# Editing a nanobody against a bacterial nucleotidyl transferase domain

The target is a bacterial polymerase nucleotidyl transferase domain-containing protein.

Target sequence: MRRALAGNLRDRLFRHRDEVRRIVVEYHAADPRVFGSVARDEATESSDVDLLVDFTPEAGLLDEIGLRLALADLLHADVDVVASDTLRGDLRDRILREAVPV

Starting nanobody, numbered sequentially along its chain: EVQLVESGGGLVQPGRSLTLSCAASGFTVSDSDVGWYRQAPGKQRELVAAIIDNKPLYADSVKGRFTISRDNAKNSIYLQMNSLRPEDTALYYCAKIELSRGGSGGSSAKAYWGQGTQVTVSS

Structure prediction before any mutation:
Amino acid sequence: MRRALAGNLRDRLFRHRDEVRRIVVEYHAADPRVFGSVARDEATESSDVDLLVDFTPEAGLLDEIGLRLALADLLHADVDVVASDTLRGDLRDRILREAVPV
Amino acid sequence: EVQLVESGGGLVQPGRSLTLSCAASGFTVSDSDVGWYRQAPGKQRELVAAIIDNKPLYADSVKGRFTISRDNAKNSIYLQMNSLRPEDTALYYCAKIELSRGGSGGSSAKAYWGQGTQVTVSS
Repeated sequence: MRRALAGNLRDRLFRHRDEVRRIVVEYHAADPRVFGSVARDEATESSDVDLLVDFTPEAGLLDEIGLRLALADLLHADVDVVASDTLRGDLRDRILREAVPV
Repeated sequence: EVQLVESGGGLVQPGRSLTLSCAASGFTVSDSDVGWYRQAPGKQRELVAAIIDNKPLYADSVKGRFTISRDNAKNSIYLQMNSLRPEDTALYYCAKIELSRGGSGGSSAKAYWGQGTQVTVSS
């Protein structure tokens, strides 16, 4: 039961990959990649979707907030969006190593 | 209990104006991040205007035409919509926006919204 529900979140993300990519571009971002428990196929139904994106120079604060809200609405889950240029050190290396393109 | 009640929608011709109103209860509008969403048929709900940390922000599609404001005495939020176009046709929702820090150094957002008010722009 638990594994089926965890697979549902990962499956739901990738089932919607075209919509995710479109929304990311609409909000002036690029290169969506999932990391964390969803990327490791360890997510539960209460897990967040951890998403790494590159915001373009055109992106403003409304784009950043709007992207988070739009993805949460699409995926029916909490979406934790990390801008790639904010990552540093060992955390950056770990996240980039496990990240999976959407 | 957070409640938001939208009003002021209707059928208007292109180029005309409407003002949407939102009566809020269960929180103080002046102390909160707030916004307006819209959802056109068959489309995703999109945030078109917000006040975040007391700064008004707008989507590119409405910038220069829409203005978000608050009335602290009435605990209300408004959306002034000018130069309306057929593509502005949508169900409009008022929202309380909560931003939170994520465990991985990112952030997430949640919104509470009401039942919406329909705006139809038709020639």

Every structure and outcome described here is a computed prediction, and none rests on a measurement.

## CDR3 along the target's strand

Trial 1 changes S to P at position 107 and A to W at position 111, both in the binder's CDR3. The pair is expected to hurt badly. Binder S107 hydrogen-bonds to target R68, and its backbone bonds to target R68, D80 and the backbone of strand residue V81. Binder A111 only grazes target L69. The variant cannot be placed reliably on the target. Proline lacks an amide hydrogen and may disrupt the backbone pairing, though the bulky tryptophan could also be responsible.

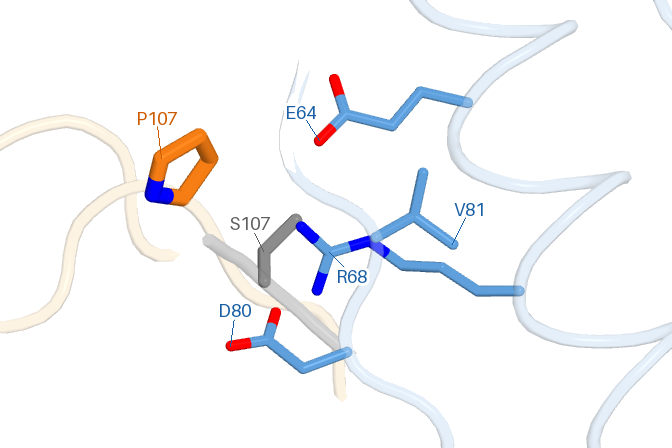
S to P at binder position 107, with the old side chain in gray, the new one in orange, and target E64, R68, D80 and V81 in blue. Throughout, dashed lines are the polar contacts of just the one model drawn; the text follows the consensus of the predictions, so the two can differ.

Trial 2 returns to the starting design and makes two CDR3 edits, S to W at position 104 and S to G at position 107. Together they are expected to help. Where binder S104 meets only target F35, W104 lies against F35, D50, L91 and I95 and hydrogen-bonds to D50. An indole plausibly suits this site because it covers nonpolar surface while offering an NH to the carboxylate. Binder G107 gives up the serine's hydrogen bond to target R68 but retains the backbone bonds.

Elsewhere, the backbone of binder R45 gains a hydrogen bond to target Y27, and binder E46 is no longer close to the like charge of target E26. Neither edit can be credited alone, and both pass into the running best.

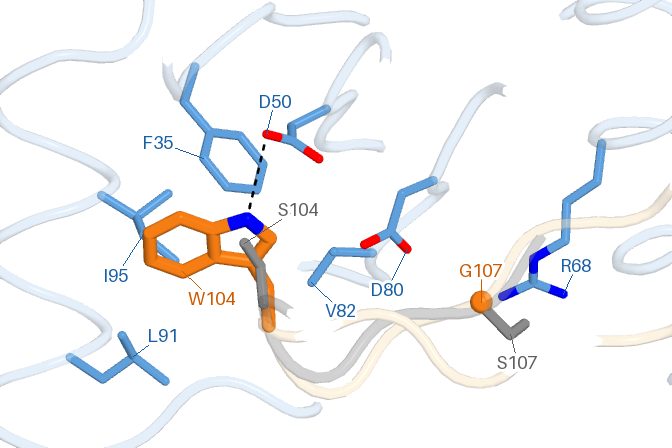
S to W at position 104 and S to G at position 107, with target F35, D50, R68, D80, L91 and I95.

In trial 3, CDR3 takes G to D at position 106 and S to E at position 108, which is expected to hurt severely. Both original residues lightly touch target R68 and the strand around D80. No dependable bound arrangement emerges for the variant, so repulsion between the new carboxylates and target D80 is only a possible cause.

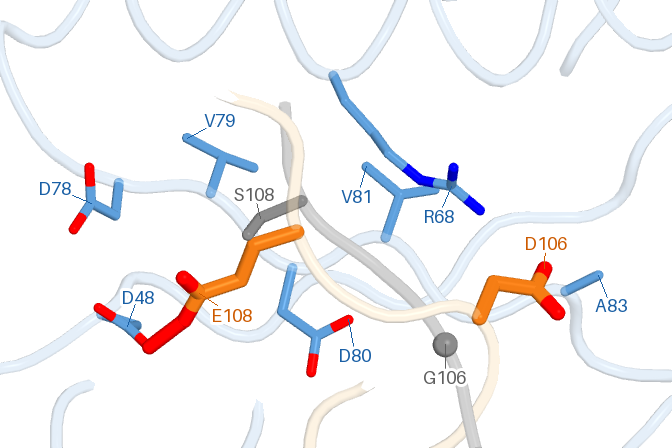
G to D at position 106 and S to E at position 108, with target D48, R68, D78, D80 and V81.

## CDR2 and CDR3 around the target's helix

Trial 4 combines L to Y at position 57 in CDR2 with G to P at position 103 in CDR3. This is expected to help, and both edits are carried forward. Binder Y57 rests on target helix residues L61 and L62, as the leucine does, while binder P103 keeps the glycine's marginal contact with target D80. New packing appears elsewhere, joining binder Q44, I52 and W104 to target I23, L61 and V82, respectively. Tyrosine may cover the leucines more broadly, or proline may steady the loop, but the trial cannot separate these effects.

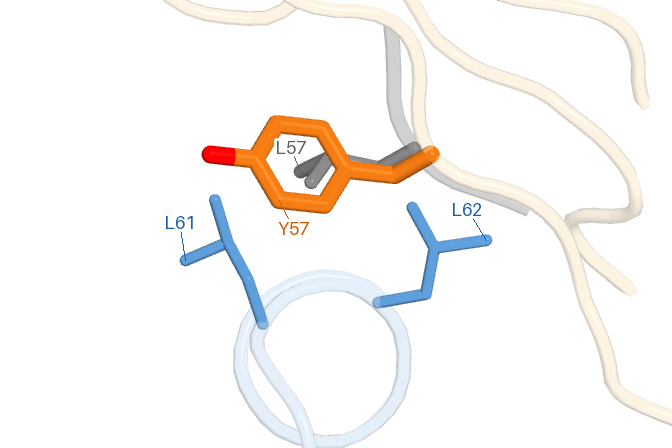
L to Y at position 57, beside target L61 and L62.

Trial 5 puts G to D at position 107 together with A to L at position 111, a combination expected to hurt greatly. In the running best, the backbone of binder G107 bonds to target R68, D80 and V81, and binder A111 sits against target L69. The variant has no trustworthy placement. An acid near target E64 and D80 may be unfavorable, and leucine may crowd the helix.

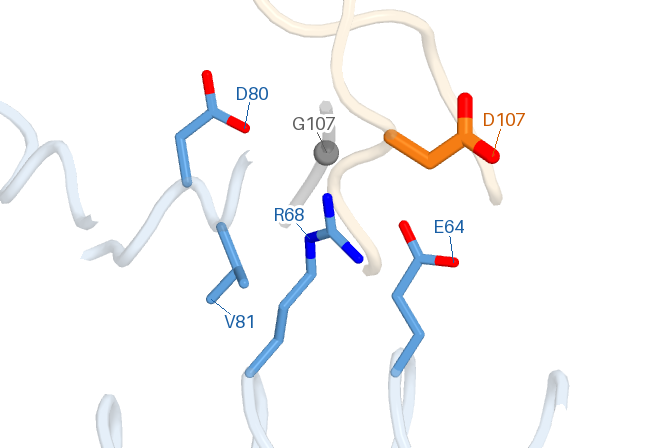
G to D at position 107, among target E64, R68, D80 and V81.

The edits of trial 6, I to P at position 52 in CDR2 and L to I at position 99 in CDR3, are expected to hurt a great deal. Binder I52 spans target L61 and I65, whereas P52 reaches only L61. Binder position 99 stays against target I65, and binder Q44 loses target I23. Thinner nonpolar coverage of the helix may contribute.

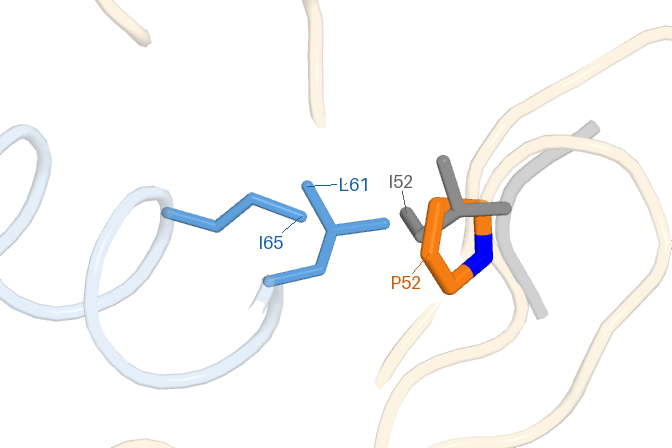
I to P at position 52, with target L61 and I65.

Trial 7 makes two CDR3 edits, L to P at position 99 and S to D at position 108. They are expected to hurt badly. Binder L99 leans on target I65, and binder S108 brushes target R68, V79 and D80. How the variant would sit is uncertain. Proline could distort the base of the loop, and, as in trial 3, a carboxylate is introduced near target D80.

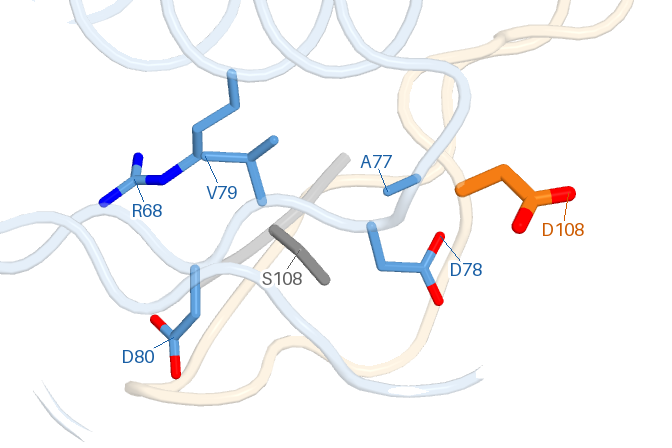
S to D at position 108, with the variant overlaid on the earlier design's pose near target R68, A77, D78, V79 and D80.

Trial 8 tests I to P at position 52 alone, and the edit is expected to hurt. Here binder P52 touches both target L61 and I65, as the isoleucine does, so the contacts do not explain the loss. Proline may fit the CDR2 backbone less well. The penalty is smaller than in trial 6, suggesting that I99 adds to the damage there.

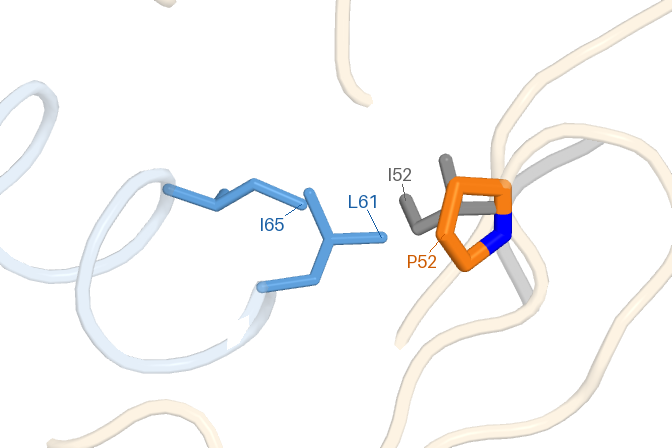
The single edit I to P at position 52, next to target L61 and I65.

## Position 107 and the target's R68

Trial 9 pairs L to I at position 99 with G to E at position 107. Relative to the running best, this is expected to hurt. Binder I99 maintains the contact with target I65. Binder E107 preserves the backbone bonds and adds packing against target R68, while binder W104 loses target V82. Reaching an oppositely charged residue evidently does not guarantee a better design.

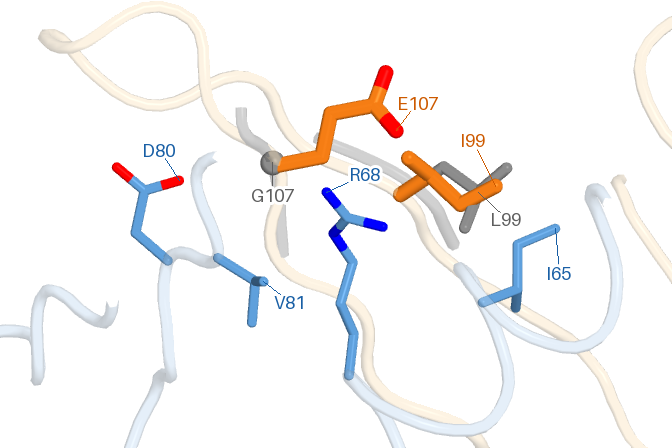
G to E at position 107 and L to I at position 99, with target I65, R68, D80 and V81.

On its own in trial 10, G to E at position 107 is expected to hurt severely. Again the backbone bonds survive, the glutamate lies against target R68, and binder W104 parts from target V82. The nearby acids, target E64 and D80, may outweigh any attraction to the arginine. The result is poorer without binder I99, the reverse of the pattern in trials 6 and 8, so that edit has no consistent effect.

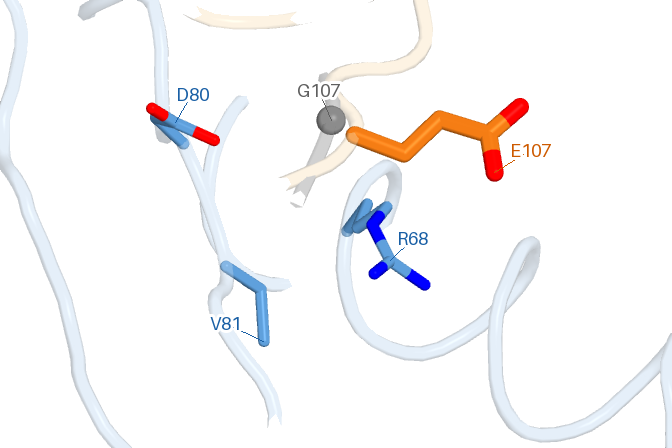
G to E at position 107, beside target R68, D80 and V81.

Trial 11 brings A to L at position 59 in CDR2 and G to Q at position 107, and the two are expected to hurt. Despite its size, binder L59 only skims target L62, like the alanine. Binder Q107 repeats the glutamate's contacts, and binder W104 again loses target V82. Glutamine is neutral, so charge may not be the only consideration at 107, although the leucine could account for the decline.

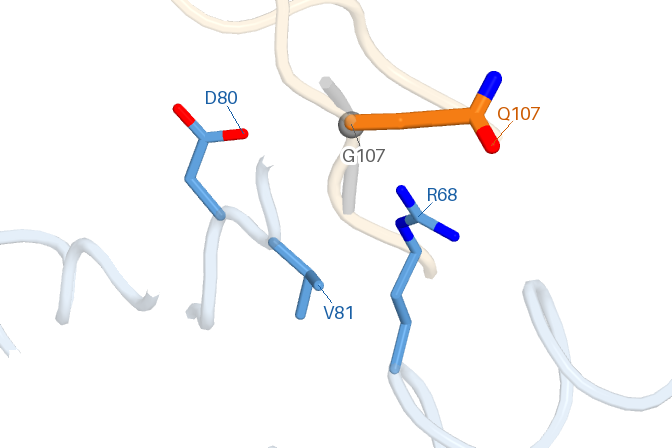
G to Q at position 107, beside target R68, D80 and V81.

## The nonpolar patches at target F35 and L62

In trial 12, W to F at position 104 accompanies A to L at position 109. These CDR3 edits are expected to hurt greatly. In the running best, binder W104 nestles among target F35, V82, L91 and I95, and binder A109 meets target L69. The variant yields no reliable complex. Phenylalanine is smaller than tryptophan and cannot donate a hydrogen bond from its ring, while leucine may be too large at 109; either could matter.

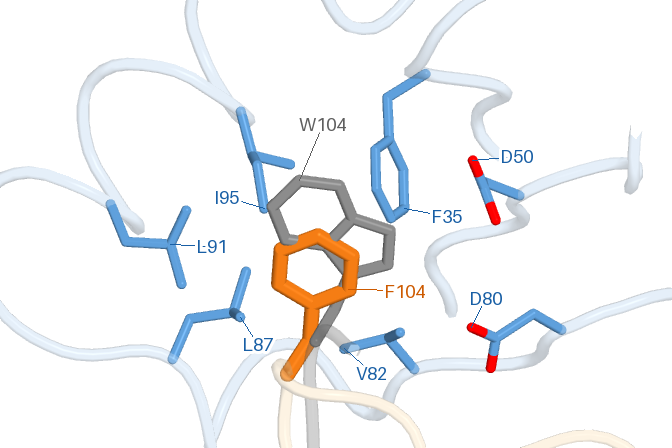
W to F at position 104, with target F35, D50, V82, L87, L91 and I95.

Trial 13 edits CDR2 with A to F at position 50 and Y to L at position 57, and is expected to make little difference. Binder F50 turns a faint contact with target L62 into real packing, and binder L57 covers target L61 and L62 as the tyrosine does. Binder L47 gains target G66, while binder Q44 loses target I23. One ring may compensate for the other, or both edits may be nearly neutral. The running best keeps A50 and Y57.

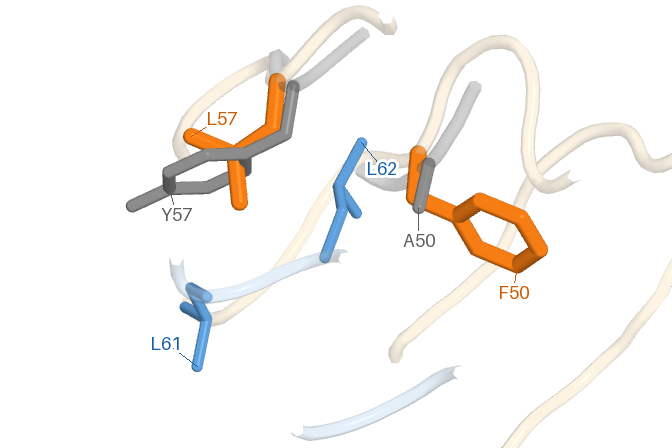
Y to L at position 57 and A to F at position 50, with target L61 and L62.

## CDR3 between helix and strand

Trial 14 introduces G to P at position 102 and G to R at position 107, which are expected to hurt badly. Binder G102 lies at the edge of target D80, and binder G107 supplies the backbone bonds to the strand. With no credible placement for the variant, the cause is open. Proline may forbid a bend that glycine allows, or the arginine may be repelled by target R68.

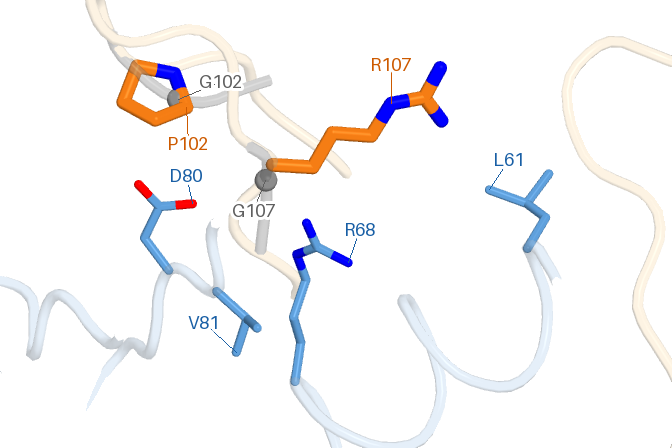
G to R at position 107 and G to P at position 102, with target L61, R68, D80 and V81.

Trial 15 makes one edit, G to Y at position 107. It is expected to help, and it joins the running best. Binder Y107 retains the backbone bonds, lies against target R68 and adds a hydrogen bond to target E64. Binder A109 also gains contact with target R68, while binder W104 loses target V82. Glutamate and glutamine at 107 share both the R68 packing and the V82 loss, so the likely advantage is tyrosine's own chemistry: a flat ring for the arginine and an uncharged hydroxyl that reaches E64.

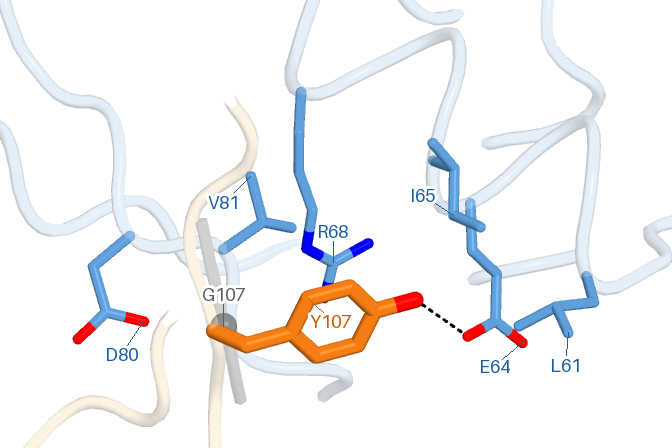
G to Y at position 107, among target L61, E64, I65, R68, D80 and V81.

With G to L at position 102 and K to N at position 110, trial 16 is expected to hurt a great deal. Binder L102 presses on target D80, which the glycine only grazes, and binder position 110 remains peripheral near target L69. Some packing is gained, including binder W104 with target V82 and binder Y107 with target L61. However, W104 loses its hydrogen bond to target D50, and Y107 loses its bond to target E64 and its packing against R68. The added nonpolar contact seems a poor exchange for these interactions.

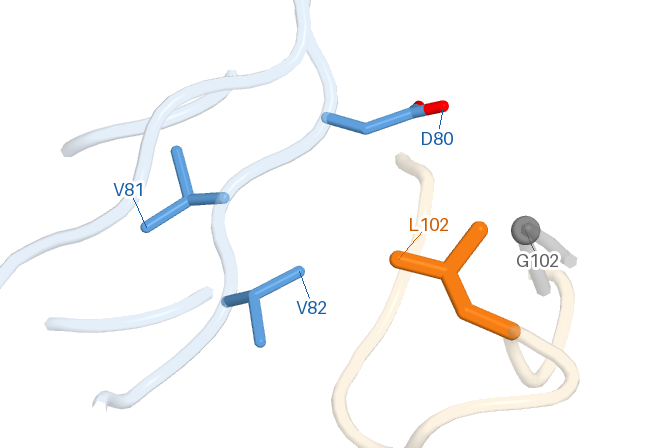
G to L at position 102, next to target D80, V81 and V82.

Trial 17 changes G to K at position 102 and G to V at position 106. The combination is expected to hurt severely. Binder K102 finds no lasting partner, and binder V106 trades the glycine's light strand contacts for packing against target R68. Although binder K110 gains a salt bridge to target D78, binder W104 loses its hydrogen bond to target D50, and binder Y107 loses those to target E64 and D80. As in trial 16, replacing glycine may shift the loop enough to misalign its aromatic residues.

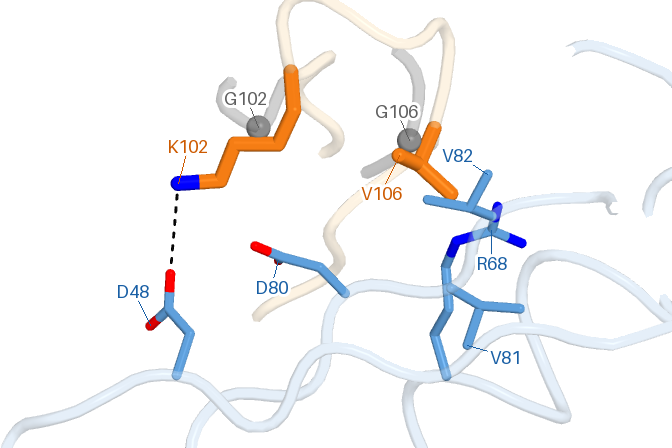
G to V at position 106 and G to K at position 102, with target D48, R68, D80, V81 and V82.

In trial 18, S to Y at position 108 and A to W at position 111 are together expected to hurt greatly. Binder S108 lightly touches target R68, V79 and D80, and binder A111 rests on target L69. No convincing bound structure is predicted for the variant, perhaps because one or both sites lack room for a ring.

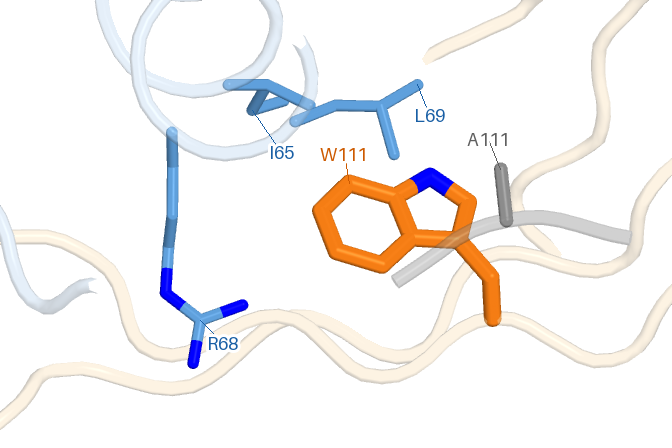
A to W at position 111, with target I65, R68 and L69.

## The whole interface

The best design overall comes from trial 15. It differs from the start by Y57, P103, W104 and Y107, and is predicted to be a far better binder.

Final sequence: EVQLVESGGGLVQPGRSLTLSCAASGFTVSDSDVGWYRQAPGKQRELVAAIIDNKPYYADSVKGRFTISRDNAKNSIYLQMNSLRPEDTALYYCAKIELSRGPWGGYSAKAYWGQGTQVTVSS

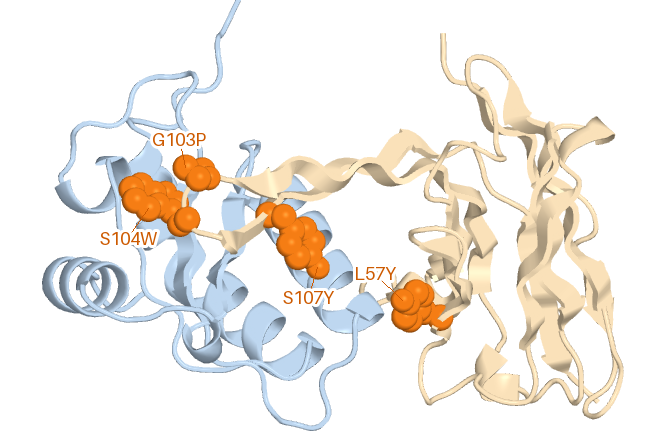
The whole final complex, with the target in pale blue, the binder in pale orange and the side chains that differ from the start as orange spheres.

The predictions favor a CDR3 that pairs its backbone with the target's strand at binder position 107 and presents aromatic side chains able to donate hydrogen bonds. Tyrosine at 107, engaging target E64 and R68, has the clearest support because it is tested alone. Tryptophan at 104 suits target F35, D50 and L91, though its evidence comes from paired edits, as does that for binder Y57 and P103.

Along the target's helix, the predictions favor nonpolar or aromatic cover. Binder L47, I52, Y57 and L99 provide it for target L61, L62 and I65, while binder Y37 and the small A109 and A111 meet target L69.

The clearest things to avoid in the binder are proline at 52 and glutamate at 107. Paired edits also argue, less directly, against acids across 106 to 108, proline at 99 or 107, bulky residues at 108, 109 and 111, and replacing G102 or G106. Extra contacts are not favored when they come at the cost of the loop's hydrogen bonds to target D50, E64 and D80.